# Fitting a nanobody to the helices of an acyl carrier protein

This site mixes exposed hydrophobic side chains with carboxylates and small polar groups, so a binder has to cover the greasy parts without leaving buried polar atoms unpaired. The target is an acyl carrier protein from an unclassified Streptomyces. Nothing here is measured: structures and outcomes alike are computed predictions.

Target sequence: MTQSGWPDAFERIVRAHATALTDEDALEPQAALFDLGLDSLGMISLLVDVEVEFGVTLPQDALGAETFATPERLWNAVGAASHGE

Starting nanobody: QVQLVESGGGSVQPGGSLRLSCVVSGYYFSINAMGWFRQVPGKGLEWVSGITIRTDKTYYADSVKGRFTISQDNAKNTVYLQMNSLKPEDTAMYYCAAARTDVREYEYLRYWGKGTQVTVSS

Backbone model:
């Protein structure tokens, strides 16, 4: 469990796609992922990585800029999919 | 050097069908997702559909859901986009894209094809 309240695995996945983030930078819950290098194709790949890692399927309406805007929004979507779909 | 080559574009009348193919060649490891994007001249890229390579999960933009089907044939290193009930607003250059992620190495790589034109008009 990281300081931000998500698992280390989630942090590593998001950092892989946030290509502008340096090792020295904290991954802040409200960081703007699109400013950190996430793009349209990256959203698909990031979605895949998260779904595979956590064994969830995000609903189709979770595919969009709002869900992928920040790490916190994405993690909340993963939590919602884990508990009830 | 991963290369993506699209084919199957062309001109059709409204209501018609086309099947796009995207062949992946060259050396690659762990392509985890592929997708289709489209672009009307003078407009931005629009995501159309995506597929997970290992788990075979499919995703669609609302504008194409129910009309388009993405699929894969891993033996041929090929992803397909079956486009049915085509409308004039589907006219665009269609691009295949692939993503590779190595989470342990913090590596994200992406590849694009050259595009194939789809024109839907009377």
């Amino acid at each position: 469990m990281t300081q931000s309240g998500w698992p280390d695995a989630f942090e590593r996945i998001v950092r892989a796609h946030a290509t502008a983030l340096t090792d020295e930078d904290a991954l802040e819950p409200q960081a703007a992922l699109f400013d950190l290098g996430l793009d349209s194709l990256g959203m698909i790949s990031l979605l895949v990585d998260v779904e595979v890692e956590f064994g969830v399927t995000l609903p189709q309406d979770a595919l969009g800029a709002e869900t992928f805007a920040t790490p916190e929004r994405l993690w909340n979507a993963v939590g919602a999919a884990s508990h009830g779909e | 050097q991963v290369q993506l080559v699209e084919s199957g574009g062309g001109s059709v009348q409204p209501g018609g069908s086309l099947r796009l193919s995207c062949v992946v060649s060259g050396y690659y490891f762990s392509i985890n997702a592929m997708g289709w994007f489209r672009q009307v001249p003078g407009k931005g890229l629009e995501w159309v559909s995506g597929i997970t390579i290992r788990t075979d999960k499919t995703y669609y933009a609302d504008s194409v859901k129910g009309r388009f089907t993405i699929s894969q044939d891993n033996a041929k290193n090929t992803v397909y986009l079956q486009m049915n009930s085509l409308k004039p607003e589907d006219t665009a250059m269609y691009y295949c894209a692939a993503a590779r992620t190595d989470v342990r190495e913090y590596e994200y790589l992406r590849y694009w094809g050259k595009g194939t034109q789809v024109t839907v008009s009377s």

Numbering runs sequentially along each chain and follows no antibody scheme. All mutations are in the nanobody, and each candidate is built from and compared with the best design so far.

## CDR3 and CDR2 around the target's carboxylates

The first candidate, A98Y with T101Y, is expected to reduce affinity. In CDR3, Ala98 grazes target Leu41, while Thr101 hydrogen-bonds to target His17, Ser45 and Asp49. With both tyrosines there is no reliable pose, perhaps because the rings lack room.

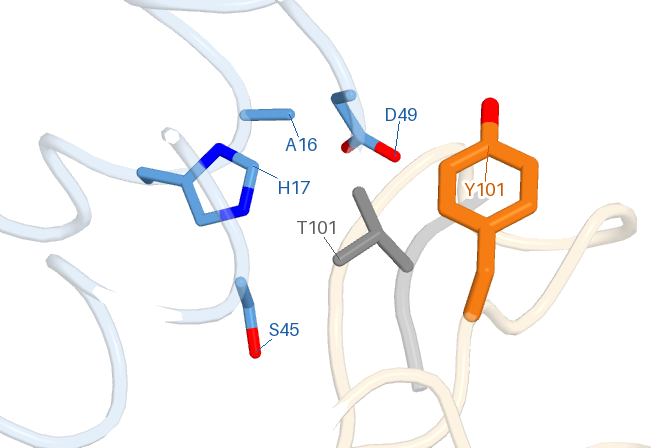
T101Y near target His17, Ser45 and Asp49, with the old side chain gray, the new one orange and target residues blue. Dashes in these pictures mark polar contacts in a single prediction; only those that persist from model to model count as bonds in the text.

K57R, in CDR2, is expected to enhance affinity. Lys57 hardly reaches target Thr57, whereas arginine forms a salt bridge with target Glu51 and a hydrogen bond to the target's Leu58 backbone. Its broad guanidinium group probably helps it serve both partners. Binder Thr58 and Tyr59 also pick up target Gln60, although binder Val103 leaves target Arg12. The mutation carries forward.

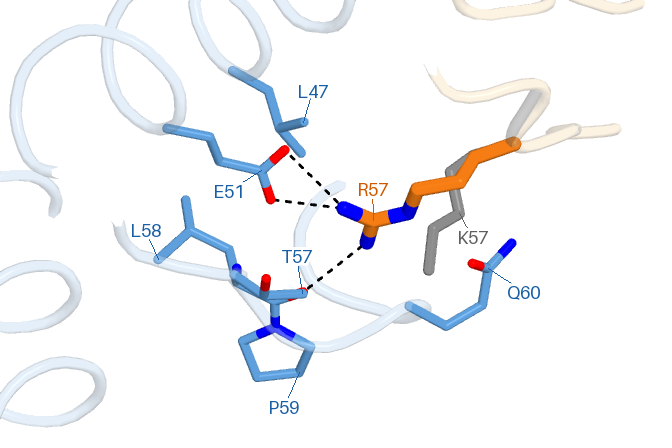
K57R beside target Glu51, Leu58 and Gln60, with the old binder laid onto the new pose.

Combining T101S and R110E is also expected to enhance affinity. Ser101 keeps only the hydrogen bond to target Asp49, against which binder Val103 now packs. Glu110 still rests on target Leu41, but replaces a salt bridge to target Asp39 with a like-charge pairing. These contacts don't explain the gain, and neither mutation can be credited alone. Both are kept.

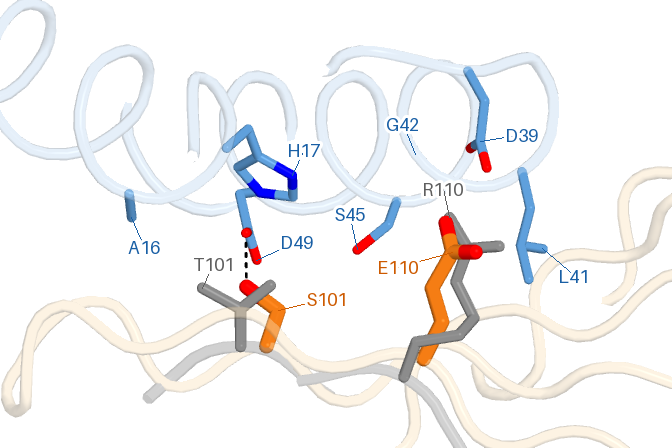
T101S and R110E with target His17, Asp39, Leu41, Ser45 and Asp49.

R57K with E110R is expected to reduce affinity sharply. Lys57 retains the salt bridge to target Glu51 but loses the target's Leu58 backbone, while Arg110 regains target Asp39. Tidier charge pairing does not guarantee a better prediction.

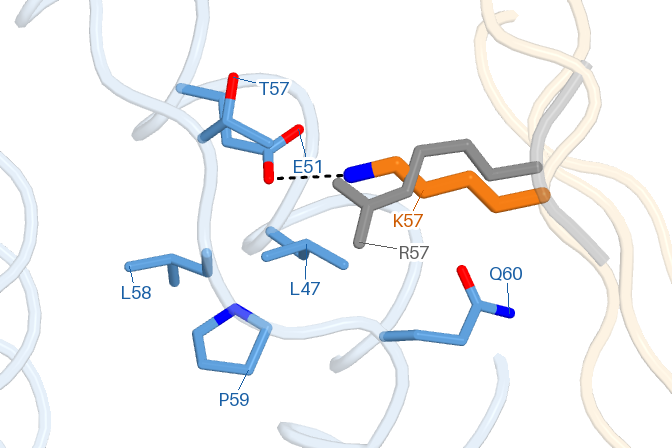
R57K next to target Glu51 and Leu58.

A large drop in affinity is predicted for Y59I plus A99T. Ile59 still meets target Ile44 and Leu63 but loses the tyrosine's contact with Gln60. Thr99 stays on target Leu41 and adds a hydrogen bond to target Ser45. Lost aromatic reach or crowding at binder position 99 could outweigh that bond.

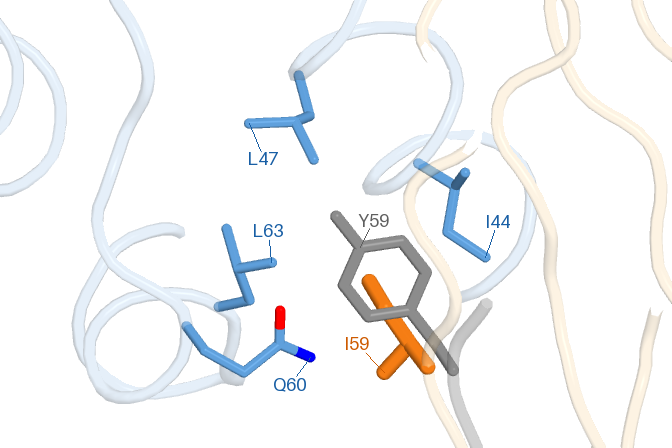
Y59I among target Ile44, Leu47, Gln60 and Leu63.

## CDR1 and its neighbors along the central helix

N32W with R57L is expected to reduce affinity greatly. Binder Asn32 hydrogen-bonds to target Asp49 and to both the side chain and backbone of target Ser45. Tryptophan is unlikely to reproduce that compact network, and leucine cannot form Arg57's salt bridge. The candidate cannot be placed with confidence.

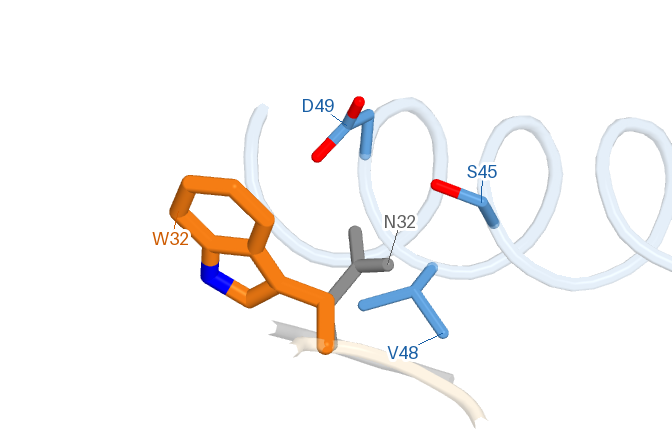
N32W near target Ser45, Val48 and Asp49, with the candidate laid onto the earlier pose.

For N32L with T58I, expected affinity falls steeply. Leu32 lies against target Ser45, Val48 and Asp49 without hydrogen bonding, and binder Ala33 and Val103 lose some packing. Ile58 preserves its backbone bond to target Gln60, so the missing amide is the likelier cause, though it isn't isolated.

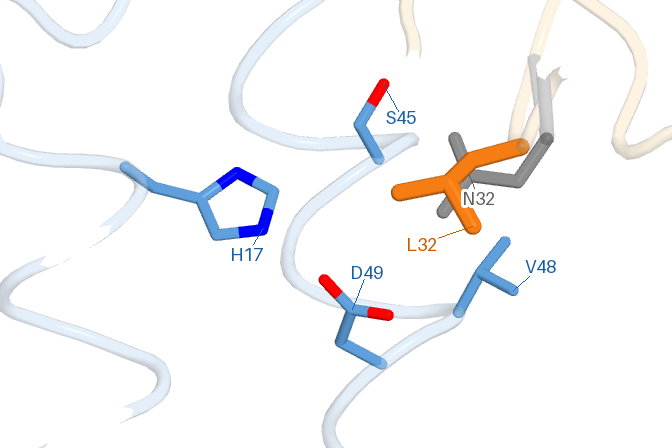
N32L facing target Ser45, Val48 and Asp49.

A33M alone is expected to reduce affinity substantially. The alanine methyl nestles against target Ile44 and Ser45, and methionine yields no dependable pose. The space probably suits only a small side chain.

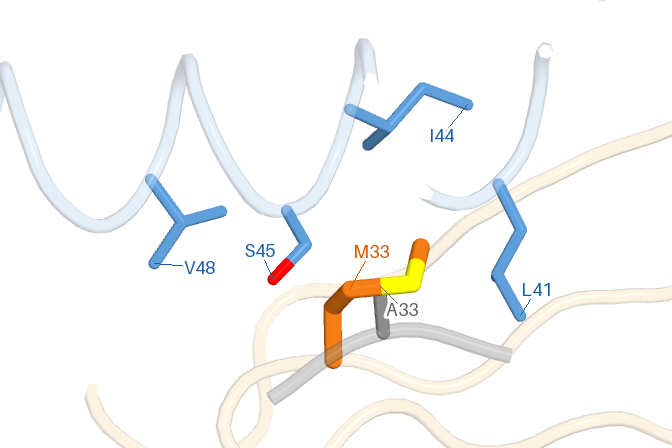
A33M beside target Leu41, Ile44, Ser45 and Val48.

Together, G35M and Y108I give much lower predicted affinity. Gly35 just brushes target Leu41, while Tyr108 covers target His17, Thr19 and Gly42 and hydrogen-bonds to that glycine's backbone. The new arrangement is uncertain, and either the added bulk or the lost phenol could be responsible.

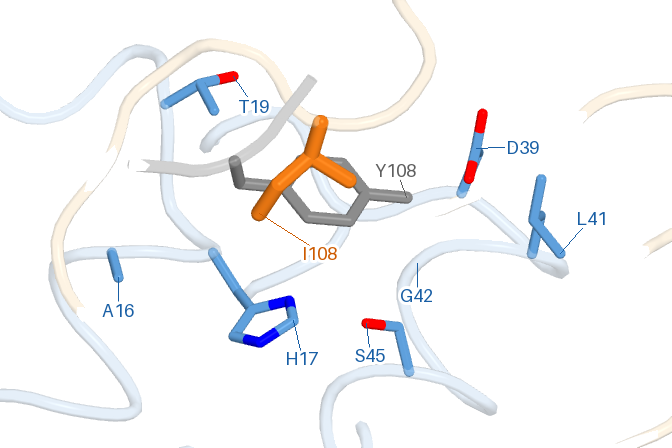
Y108I near target His17, Thr19 and Gly42, with the candidate laid onto the earlier pose.

N32Y with Y106H is expected to reduce affinity severely. A bulky ring replaces the Asn32 amide, and a smaller ring replaces the tyrosine lying on target Arg12 and Arg15. No trustworthy pose emerges, so the new contacts are unknown.

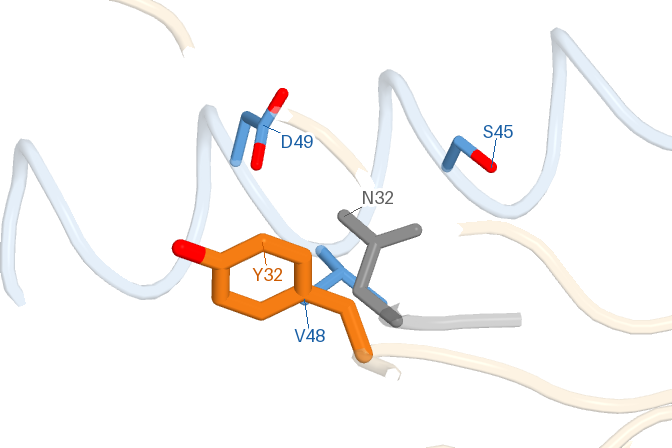
N32Y opposite target Ser45, Val48 and Asp49.

## The CDR3 tip and the flanking loops

S30G with V103W is expected to enhance affinity. Binder position 30 makes no consistent contact before or after. Val103 touches target Arg12, Ile13 and Asp49, and tryptophan extends that patch to Ala9 and Glu53, spanning both helices more fully. Binder Arg104 also gains a backbone hydrogen bond to target Arg12 and a salt bridge with target Glu53. The broad indole is a plausible cause, though glycine may contribute. Both mutations join the best design so far.

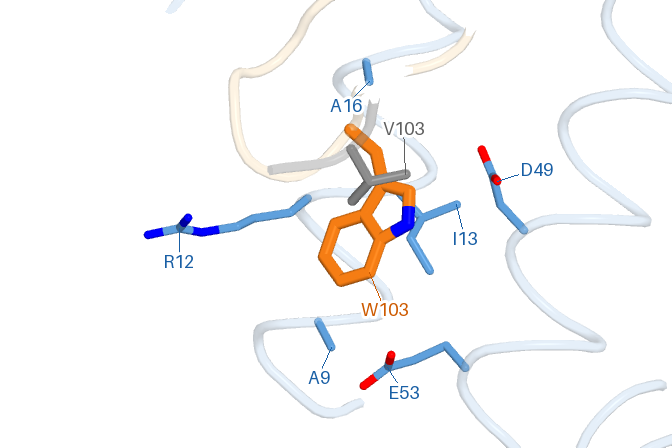
V103W among target Ala9, Arg12, Ile13, Asp49 and Glu53.

Pairing R57K with Y108I is expected to reduce affinity dramatically. It replaces side chains that hydrogen-bond to the target backbone at Leu58 and Gly42, and the prediction settles on no convincing pose. Weakening both anchors at once may be too costly.

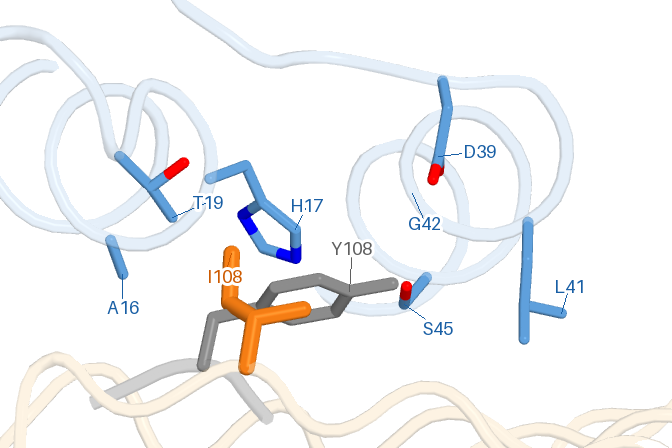
Y108I alongside target His17, Thr19 and Gly42.

N32I plus T52N brings a large loss of expected affinity. Ile32 packs against target Ser45 and Val48 but makes none of asparagine's hydrogen bonds, while Asn52 meets target Val48 as threonine does. Elsewhere, binder Phe37 and Tyr59 gain packing and binder Tyr108 leaves target Thr19. Extra packing apparently cannot replace the polar network.

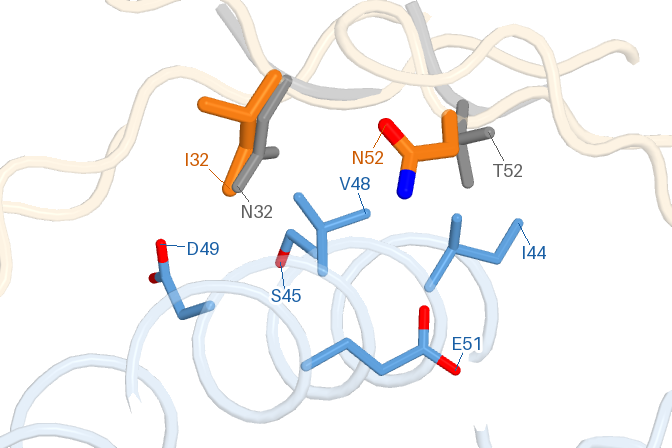
N32I and T52N with target Ser45, Val48 and Asp49.

## Loop bases near target Leu41

M34Y with A97M is expected to leave affinity about unchanged. Binder position 34 only skims target Leu41 either way, whereas Met97 reaches it more fully than alanine. Target Ser45 gains contact with binder Tyr108 and loses binder Ala33. These shifts may cancel, and neither mutation is kept.

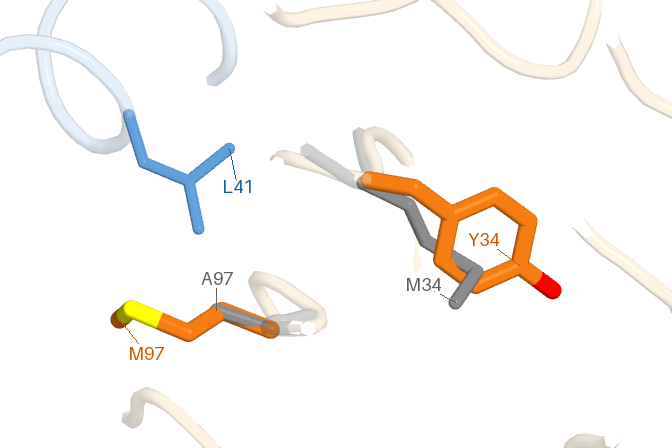
A97M and M34Y around target Leu41.

## Across both helices and out to CDR2

S101T with W103V is expected to reduce affinity. Thr101 keeps the hydrogen bond to target Asp49 and adds packing there. Valine, however, gives up target Ala9, Arg12 and Glu53, and binder Arg104 loses its polar contacts, which suggests that the smaller footprint matters.

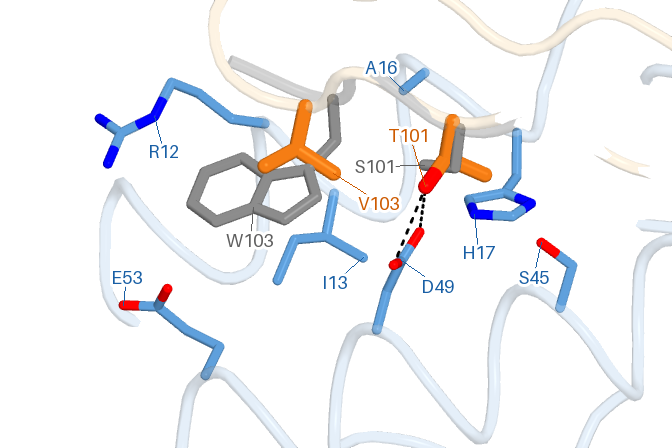
W103V and S101T near target Arg12, Ile13, Asp49 and Glu53.

Y106R makes little difference to predicted affinity. Tyr106 hydrogen-bonds to target Arg12 and lies against it and Arg15, while arginine instead forms a salt bridge with target Asp23. This looks like an even trade, and tyrosine stays.

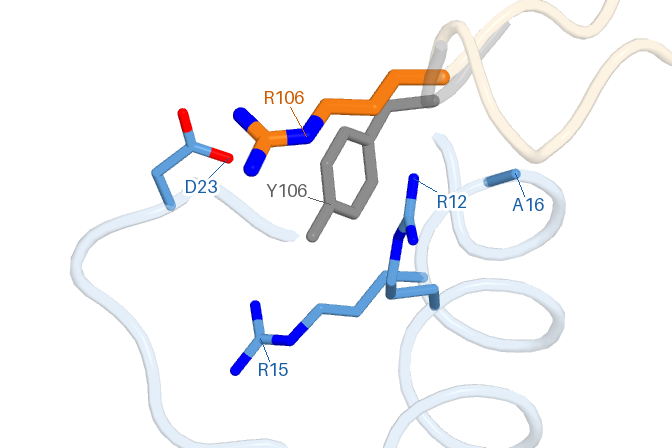
Y106R with target Arg12, Arg15 and Asp23.

Lower affinity is expected from R54I with W103V. Binder position 54 loses only a glancing contact with target Val52. Valine loses target Ala9 and Glu53, and binder Arg104 again disengages, although binder Arg57 gains a bond to the target's Pro59 backbone. Both valine reversions retain binder Gly30, supporting the inference that tryptophan matters.

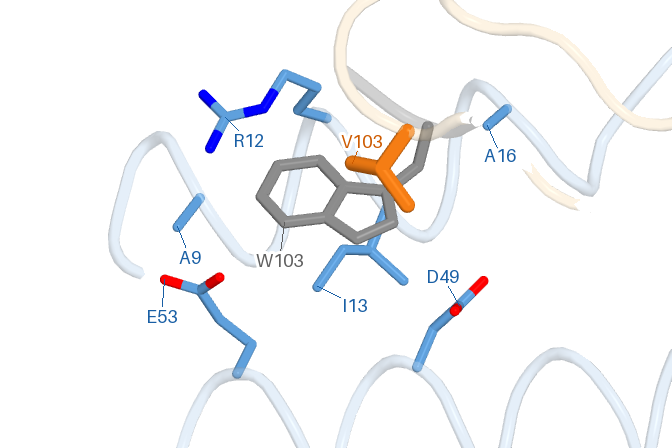
W103V beside target Ala9, Arg12, Ile13 and Glu53.

N32H with S101K is expected to reduce affinity heavily. His32 keeps a hydrogen bond to target Ser45 but loses those to its backbone and to target Asp49. Lys101 forms a salt bridge with that aspartate, yet binder Trp103 comes away from target Ala9, Arg12 and Ile13. The larger residues may displace the CDR3 tip.

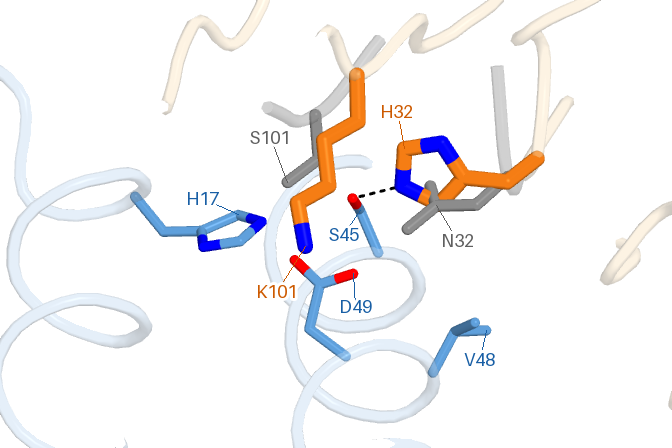
N32H and S101K facing target Ser45, Val48 and Asp49.

T52S with R57K is expected to reduce affinity. Lacking threonine's methyl, Ser52 only grazes target Ile44 and Val48. Binder Trp47 also loses target Ile44, while binder Arg54 gains target Val48. Lys57 preserves arginine's polar contacts here, so looser packing may contribute, but the effects cannot be separated.

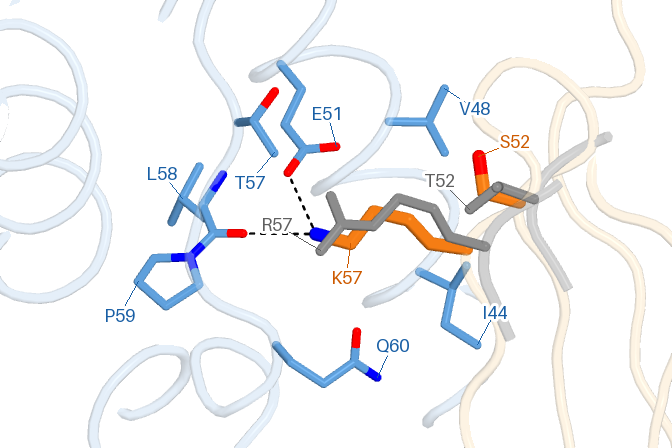
R57K and T52S with target Ile44, Val48, Glu51 and Leu58.

## The whole interface

The best design overall carries S30G, K57R, T101S, V103W and R110E. Together they are expected to enhance affinity greatly over the start, and the interface is modelled with confidence.

Final sequence: QVQLVESGGGSVQPGGSLRLSCVVSGYYFGINAMGWFRQVPGKGLEWVSGITIRTDRTYYADSVKGRFTISQDNAKNTVYLQMNSLKPEDTAMYYCAAARSDWREYEYLEYWGKGTQVTVSS

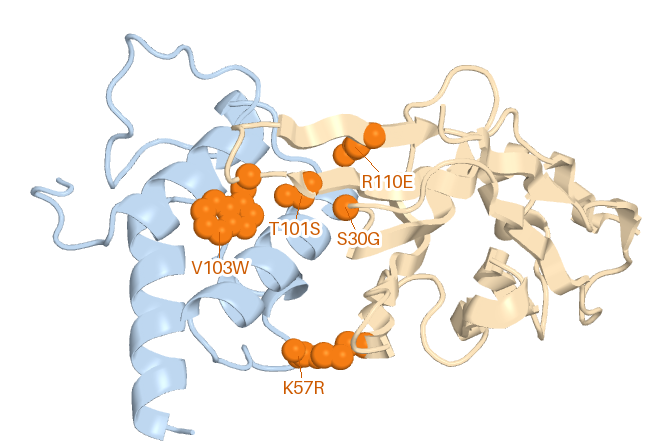
The whole final complex, with the target pale blue, the binder pale orange and side chains that differ from the start as orange spheres.

At the center, the predictions favor compact binder residues: Asn32 bonding to target Ser45 and Asp49, Ala33 fitting against the helix, and a small hydroxyl at position 101. Binder Phe37, Trp47, Thr52 and Ala99 cover the target's hydrophobic strip of Leu41, Ile44 and Val48.

Farther out, they favor long or aromatic binder side chains: Arg57 for target Glu51 and the Leu58 backbone, Trp103 across the helices with Arg104 beside it, and probably tyrosines at 59 and 108, which are only changed alongside other positions. Binder positions 34, 97 and 106 tolerate the substitutions tried, while the place of Glu110 remains unexplained.

The predictions argue against replacing the amide at binder position 32, adding much bulk at 33 or 101, or shrinking Trp103. They also argue against choosing a mutation merely because it adds a salt bridge, since the contacts around it may matter more.